# Mutating a nanobody against a DUF3572 protein

An arginine stands out on the otherwise largely nonpolar, helical site that this nanobody faces. The target is a DUF3572 domain-containing protein from Rhodospirillales, possibly one domain of it. All structures and binding changes here are computed, and none has been confirmed by measurement.

Target sequence: MKAEQAETIGLMALAYLAGREDLLQRFLGETGMSAGDLRAAAGDPAALGGILDFLLGDDSRVLDFAAGAGLRPEDPLRARHSLPGHHPGDRGAL

Starting nanobody: EVQLVESGGGLVQAGGSLRLSCVASGITISLNLMAWYRQPPGNERDWVATIIRDVTLYADSVKGRFTVSRDNAKNTLYLQMNSLEPEDTATYYCWDFNNEIWGQGTLVTVSS

A model of the two together, with the target as the first chain:
């Protein structure tokens, strides 16, 4: 998957999260990310990858995201693989 | 003096159309995650639509009828509402996720 396509899917994930207050609060609590960090996430491919990691951590959550965004079930994982490794530590699913 | 000001609400017959505007001042919204919410009388505020860059998402209840868009040169967010139904009656709010700022709202009343 190309980086631009993966970034678009990451932006869809950000928009999905922002529209669901309960998931947003869980995301912030689980990741330790501040609301200010989410403000900057649209311009930060590593942060978009972190949001996809959160969605991918629950099968029904990621499938609901994919359906609502008009994506195939495999597209969120493919996008995550095409987004840069996060920093400073490896926060990837491995 | 940071403000979001909604306009374009009013009374419309079922099946009609309205276009809402949200003009931002004191901030630039072109790169921000912007949304429309609505609050029906006596109910909680419901999410309607979100836009960030070229990405748009809609609540199921409005898909195919409502379109969110943005004019960056005018620093303005729009909501085009078509095929309106009485259940669309609500106060519509513009929201800037990045700055956590709400507009004052504009009332839409759809009569049957």
């Amino acid at each position: 998957m190309k980086a631009e396509q993966a970034e678009t899917i990451g932006l869809m994930a950000l928009a999905y999260l922002a529209g669901r207050e309960d998931l947003l609060q869980r995301f912030l609590g689980e990741t330790g990310m501040s609301a200010g960090d989410l403000r900057a996430a649209a311009g930060d491919p590593a942060a978009l990858g972190g949001i996809l990691d959160f969605l991918l951590g629950d099968d029904s959550r990621v499938l609901d995201f994919a359906a609502g965004a008009g994506l195939r079930p495999e597209d969120p994982l493919r996008a995550r693989h095409s987004l840069p490794g996060h920093h400073p530590g490896d926060r990837g699913a491995l | 003096e940071v403000q979001l000001v909604e306009s374009g609400g009013g009374l419309v017959q079922a099946g009609g159309s309205l276009r809402l505007s949200c003009v931002a001042s004191g901030i630039t919204i072109s790169l921000n995650l912007m949304a429309w919410y609505r609050q029906p009388p006596g109910n909680e505020r419901d999410w309607v639509a979100t836009i960030i860059r070229d990405v748009t998402l809609y609540a199921d209840s409005v898909k195919g009828r409502f379109t969110v868009s943005r004019d960056n040169a005018k620093n303005t967010l729009y909501l085009q509402m078509n095929s309106l139904e009485p259940e669309d009656t609500a106060t519509y709010y513009c929201w800037d996720f990045n700055n956590e700022i709400w507009g004052q709202g504009t009332l839409v009343t759809v009569s049957s």

Numbering runs sequentially along each chain, without an antibody scheme. The arginine is target R39, which the binder's CDR3 reaches. CDR1 meets target L14 and A18, while CDR2 covers target L11, M12, A15, Y16, A42 and A69. Every mutation is in the binder, and each mutant is built on and compared with the reference, the best design so far.

## N98F

N98 in CDR3 rests against target R39 and hydrogen-bonds to its backbone. The predicted outcome is a gain of affinity, and the mutant becomes the reference.

F98 gives up the hydrogen bond but lies against both target L38 and R39. Binder N32 gains a hydrogen bond to R39 and F97 reaches target L24, while I52 leaves target A42. A ring covering the leucine and the arginine's aliphatic stem probably outweighs the lost bond.

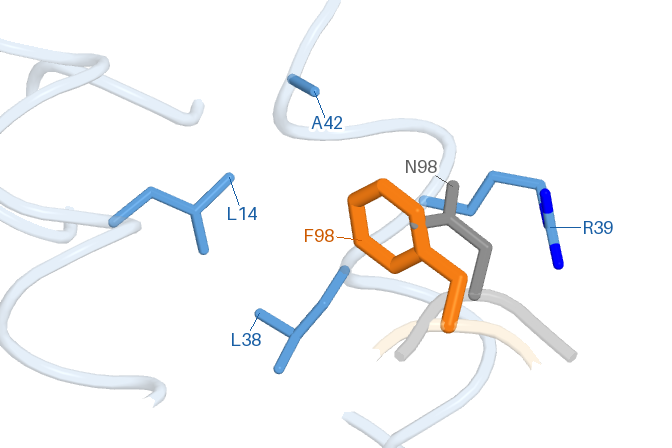
N98F beside target L14, L38, R39 and A42, with the old side chain gray, the new one orange and target residues blue. Dashes in these pictures mark polar contacts in a single prediction; a bond that most other predictions lack is treated as absent in the text.

## N32H+T56I+N99S

N32 in CDR1 and N99 in CDR3 each hydrogen-bond to target R39, while T56 in CDR2 has no steady contact. According to the prediction, this mutant binds worse than the reference, which stands.

None of the new side chains holds a steady contact. Losing the bonds to R39 is the likely cost, though the mutations are not separated.

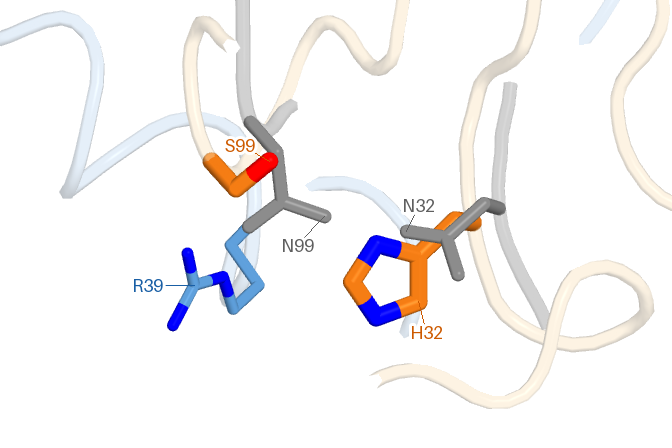
N32H and N99S near target R39.

## T28I+T56I+F97L

T28 in CDR1 and T56 make no lasting contact, whereas F97 in CDR3 sits against target A18, L24 and L38. In the model, this mutant binds far better, and all three mutations join N98F in the reference.

Neither isoleucine engages the target. L97 only grazes target A18, L24, A35 and L38, and binder W95 now meets A18. A smaller residue may let the surfaces settle together, but the contacts do not clearly explain so large a gain, and no single mutation can take the credit.

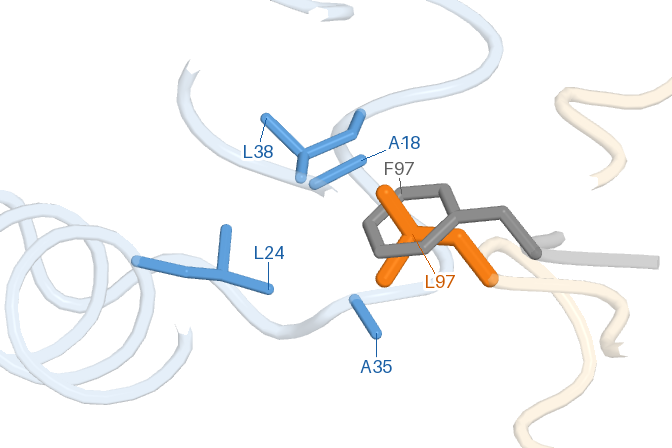
F97L among target A18, L24, A35 and L38.

## F98L

F98 covers target L38 and R39. With F98L in place, the target is predicted to be engaged far less well, so F98 stays.

L98 keeps R39 but misses L38. Binder W95 loses target A18, although I52 regains target A42. Hydrophobicity alone seems insufficient here, since leucine lacks the ring's reach and flat face.

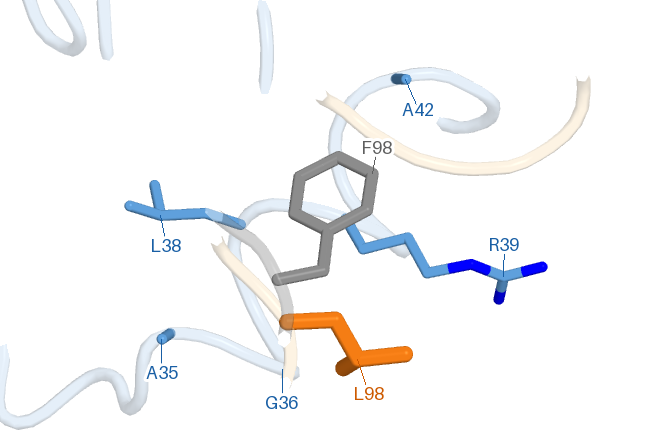
F98L with target A35, G36, L38, R39 and A42.

## L31K+L33I+L57I

In CDR1, L31 brushes target R39 and L33 lies on target L14 and A18. L57 in CDR2 contacts target A15, Y16 and A69. Relative to the reference, the mutations sharply lower predicted affinity and are dropped.

No reliable binding arrangement emerges. Lysine could repel R39, and isoleucine's earlier branch could fit poorly where leucine sits, but these explanations cannot be told apart.

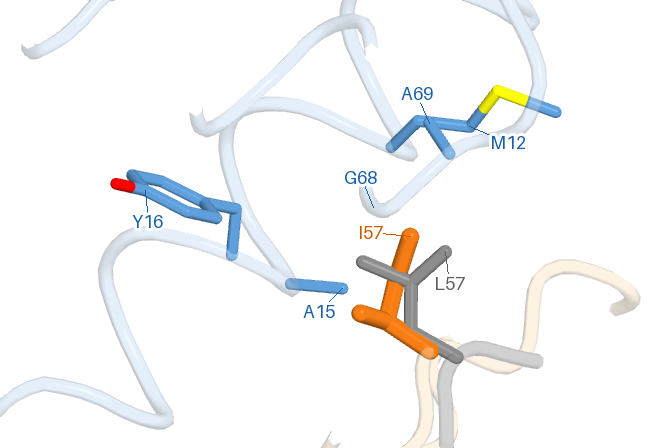
L57I with target M12, A15, Y16, G68 and A69.

## R53F+V55A+L57R

In CDR2, R53 touches target L11 and hydrogen-bonds to the backbone of target A42. V55 meets target L11 and M12, and L57 meets target A15, Y16 and A69. The prediction is a large loss of affinity, leaving the reference unchanged.

The model cannot place this mutant with confidence. Removing a hydrogen bond, shrinking a nonpolar side chain and putting charge on a nonpolar patch may all contribute.

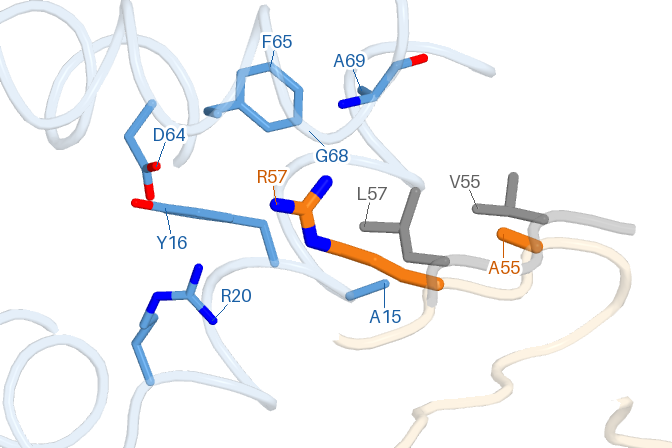
L57R and V55A with target A15, Y16, R20, D64, F65, G68 and A69.

## L33G

L33 rests on target L14 and A18. The glycine mutant is predicted to bind far worse than the reference and is set aside.

G33 makes no steady contact. Binder I52 picks up target L14 and A15, and L97 replaces W95 against target A18. These shifts apparently cannot make up for the missing leucine, and glycine may also loosen the loop.

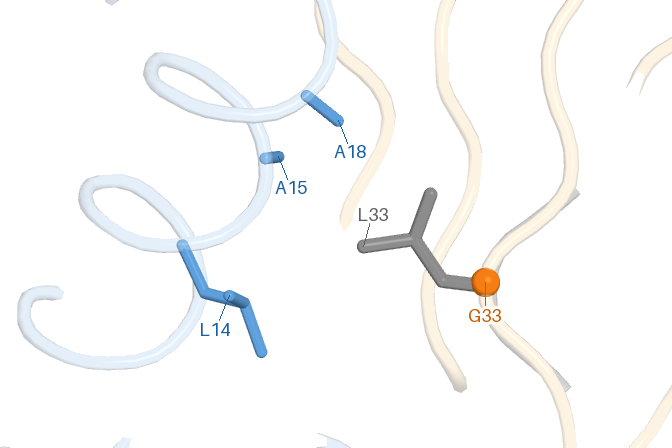
L33G opposite target L14, A15 and A18.

## V55A

V55 sits against target L11 and M12. With alanine here, the binder is expected to hold the target far more weakly, so valine stays.

A55 still touches both residues, and binder L57 also reaches M12. The contacts therefore do not explain the loss, though alanine may fill the space less completely.

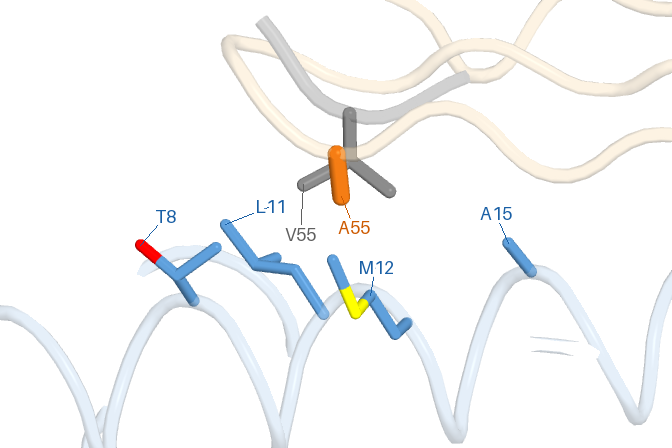
V55A with target T8, L11, M12 and A15.

## E100Y

E100 in CDR3 lies against target A35. With E100Y in place, the modelled binder engages the target about as well as the reference, which is kept.

Y100 retains A35 and adds a hydrogen bond to target Q25. An exposed bond may earn little because it replaces bonds to water.

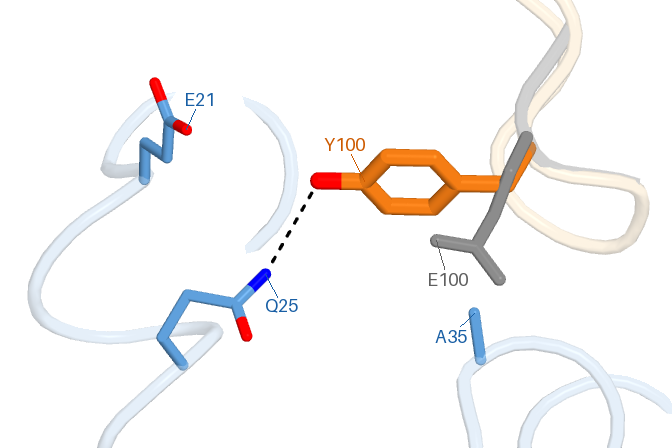
E100Y with target E21, Q25 and A35.

## L33I+T50L+R53L

L33 contacts target L14 and A18, T50 in CDR2 contacts target A15, and R53 touches target L11 while bonding to the A42 backbone. Against the reference, these mutations greatly reduce predicted affinity and are not kept.

The complex has no dependable geometry. Reshaping position 33, crowding A15 and losing the arginine's hydrogen bond are all possible causes.

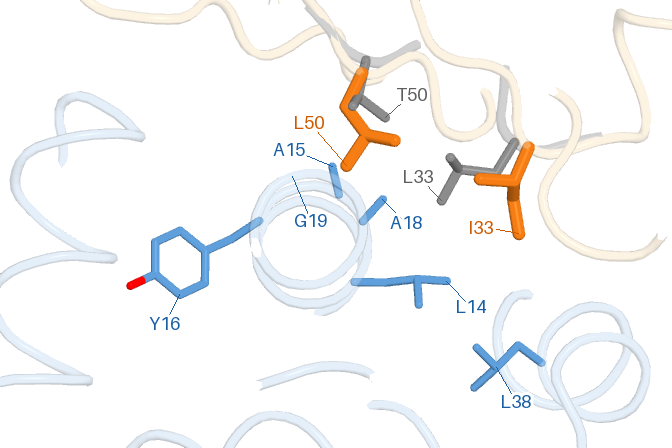
L33I and T50L, laid onto the reference's pose, with target L14, A15, Y16, A18, G19 and L38.

## T50F

T50 meets target A15. The computed outcome is a large loss of affinity, and threonine remains.

The mutant finds no convincing pose. The target's small A15 and G19 let the binder come close to the helix, probably leaving too little room for a ring.

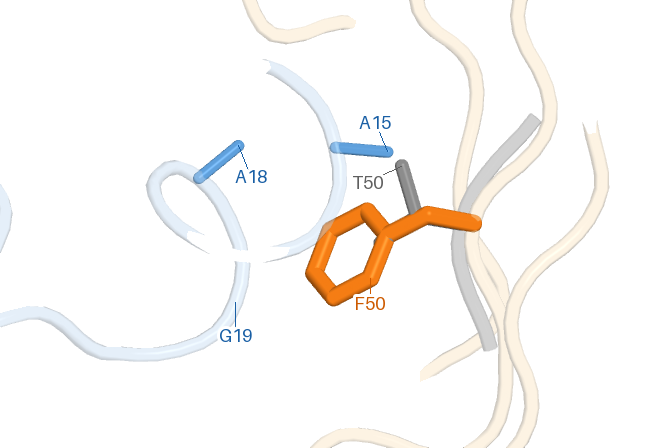
T50F facing target A15, A18 and G19.

## L33R

L33 covers target L14 and A18. By prediction, the arginine mutant binds far worse than the reference and is discarded.

Its placement is uncertain. A long, charged side chain presumably suits this nonpolar patch poorly, as it would shed water without finding an acidic partner.

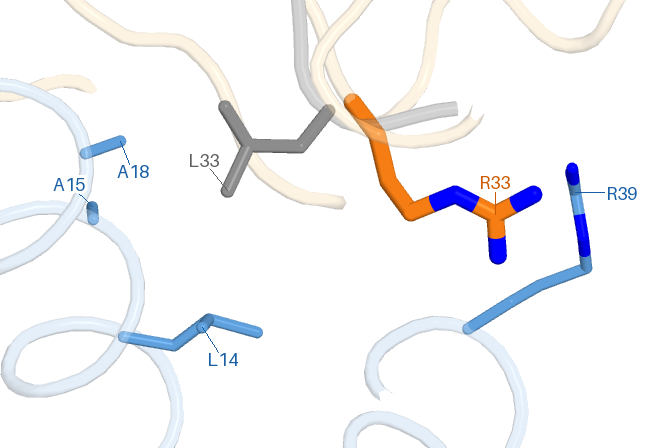
L33R, laid onto the reference's pose, with target L14, A15, A18 and R39.

## N32R

N32 hydrogen-bonds to target R39. With arginine here, the binder is expected to bind far worse, so the reference holds.

No trustworthy complex is predicted. The mutation replaces a hydrogen-bond acceptor with a bulky positive group, which likely repels R39.

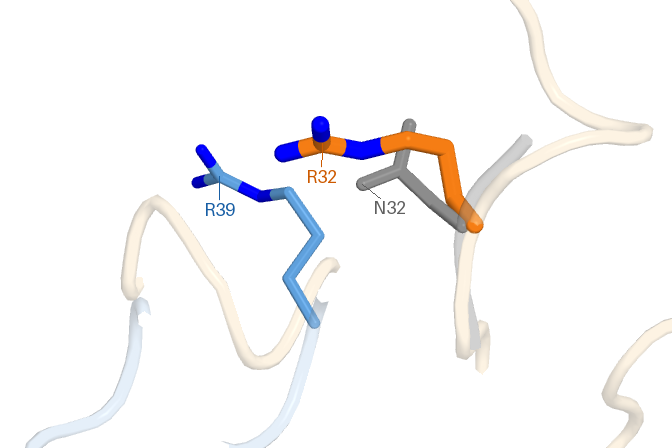
N32R next to target R39.

## L31W+L33F+I52L

L31 skims target R39, L33 meets target L14 and A18, and I52 in CDR2 rests on target L11. With these mutations in place, predicted engagement is far poorer, and none is carried forward.

The model settles on no reliable pose. The added rings may crowd the interface, although I52L could also contribute.

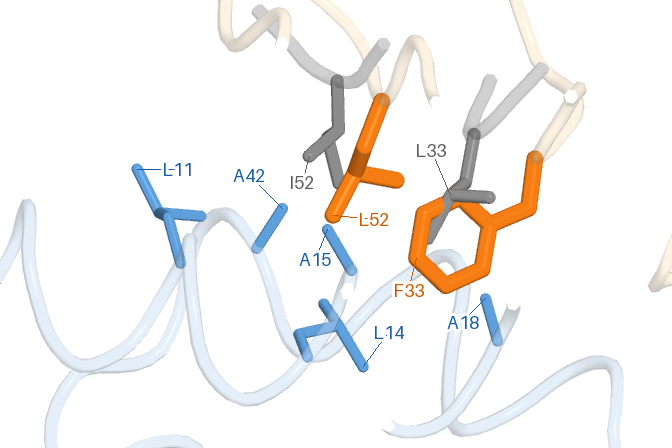
L33F and I52L with target L11, L14, A15, A18 and A42.

## L33Y

L33 lies against target L14 and A18. Compared with the reference, tyrosine lowers predicted affinity steeply and is not adopted.

This mutant also lacks a credible pose. Taken with glycine and arginine, it suggests that the position needs a nonpolar side chain of about leucine's size and shape.

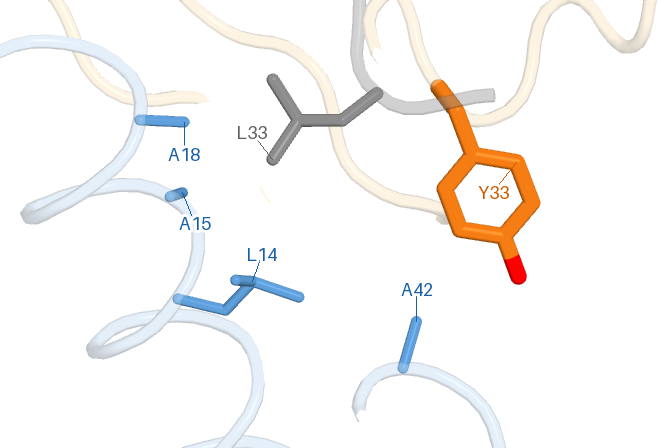
L33Y with target L14, A15, A18 and A42.

## R53I+F98W+E100V

R53 contacts target L11 and the A42 backbone, F98 covers target L38 and R39, and E100 touches target A35. The predicted result is a large loss of affinity, so the reference stays.

I53 keeps L11 without the hydrogen bond, W98 keeps only R39, and V100 loses steady contact. Binder N32 also loses its bond to R39. As with F98L, a predicted loss accompanies losing L38, but tryptophan's share is unknown.

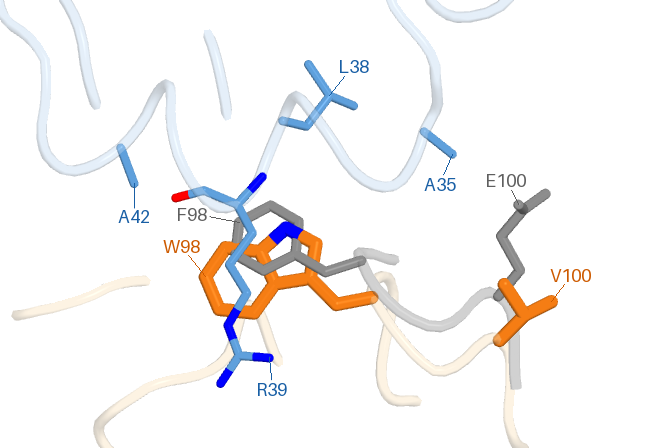
F98W and E100V with target A35, L38, R39 and A42.

## N32W+N99W+E100V

N32 bonds to target R39, N99 now only brushes it, and E100 meets target A35. The prediction has this mutant binding far worse than the reference, and it is dropped.

W32 leans on R39 without a hydrogen bond, W99 grazes it, and V100 has no steady partner. Binder L33 and W95 both lose target A18, while I52 gains target L14 and A15 and L57 gains target M12. The added bulk may shift the binder out of its close fit.

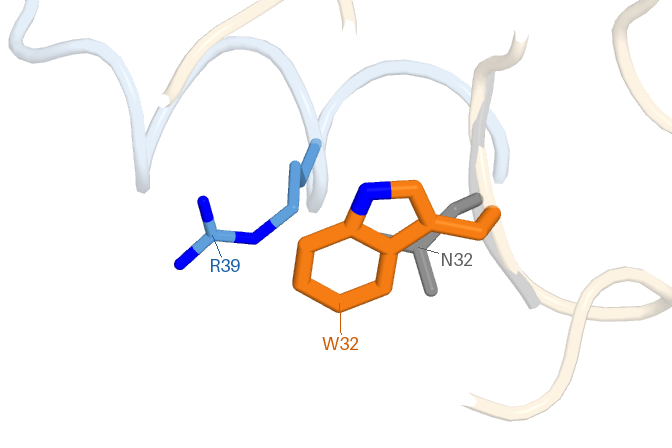
N32W beside target R39.

## N32D

N32 forms a hydrogen bond with target R39. With aspartate here, the binder is expected to bind about the same, and the reference keeps asparagine.

D32 forms a salt bridge with R39. The attraction may be offset by the cost of stripping water from a charge. A short side chain that can accept a hydrogen bond seems sufficient.

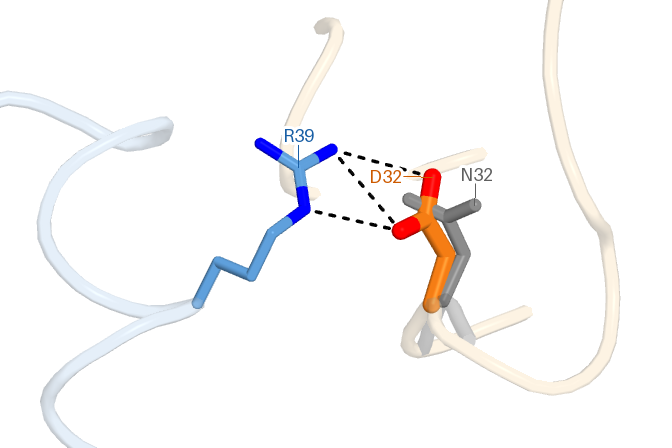
N32D beside target R39.

## N32D+L97K+F98L

N32 bonds to target R39, L97 lightly touches target A18, L24, A35 and L38, and F98 covers L38 and R39. From the reference's baseline, these mutations cut predicted affinity sharply and are not retained.

No pose is well supported. N32D alone changes little, while F98L alone is predicted to be very costly. Lysine in nonpolar surroundings may add to the loss, but it is not tested separately.

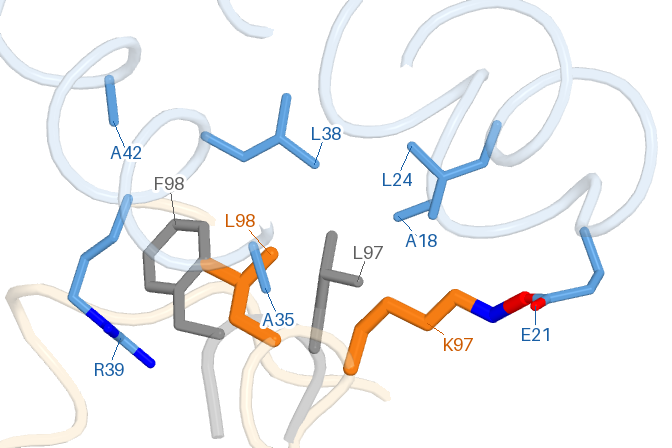
F98L and L97K with target A18, E21, L24, A35, L38, R39 and A42.

## The resulting design

The best design carries T28I+T56I+F97L+N98F. It is predicted to bind far better than the start, with a confidently modelled interface.

Final nanobody: EVQLVESGGGLVQAGGSLRLSCVASGIIISLNLMAWYRQPPGNERDWVATIIRDVILYADSVKGRFTVSRDNAKNTLYLQMNSLEPEDTATYYCWDLFNEIWGQGTLVTVSS

Its framework also takes part: Y37 and K63 hydrogen-bond to the backbones of target A18 and G68, respectively, and W47 lies against target G19.

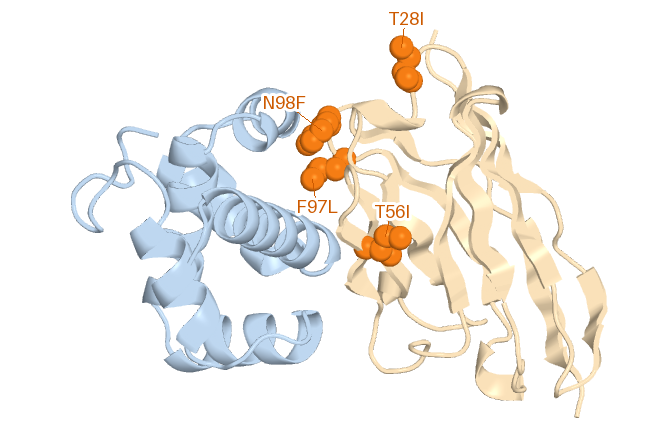
The final complex, with the target pale blue, the binder pale orange and side chains that differ from the start as orange spheres.

## What this target wants

The predictions favor closely fitted nonpolar side chains along the target's L11–G19 helix: leucine at binder 33, valine at 55 and a small residue such as threonine at 50. Binder I52, R53 and L57 complete this surface and are worth keeping, though they are changed only in combinations.

Around target L38 and R39, the predictions favor phenylalanine at binder 98 and asparagine or aspartate at 32. Leucine at 97 belongs to the best design, but its benefit is inseparable from T28I and T56I. Position 100 accepts glutamate or tyrosine.

The models argue against positive charge at binder 32 or 33, aromatic bulk at 33 or 50, and smaller side chains at 33, 55 or 98. An added hydrogen bond or salt bridge need not raise predicted affinity, so preserve the nonpolar fit first.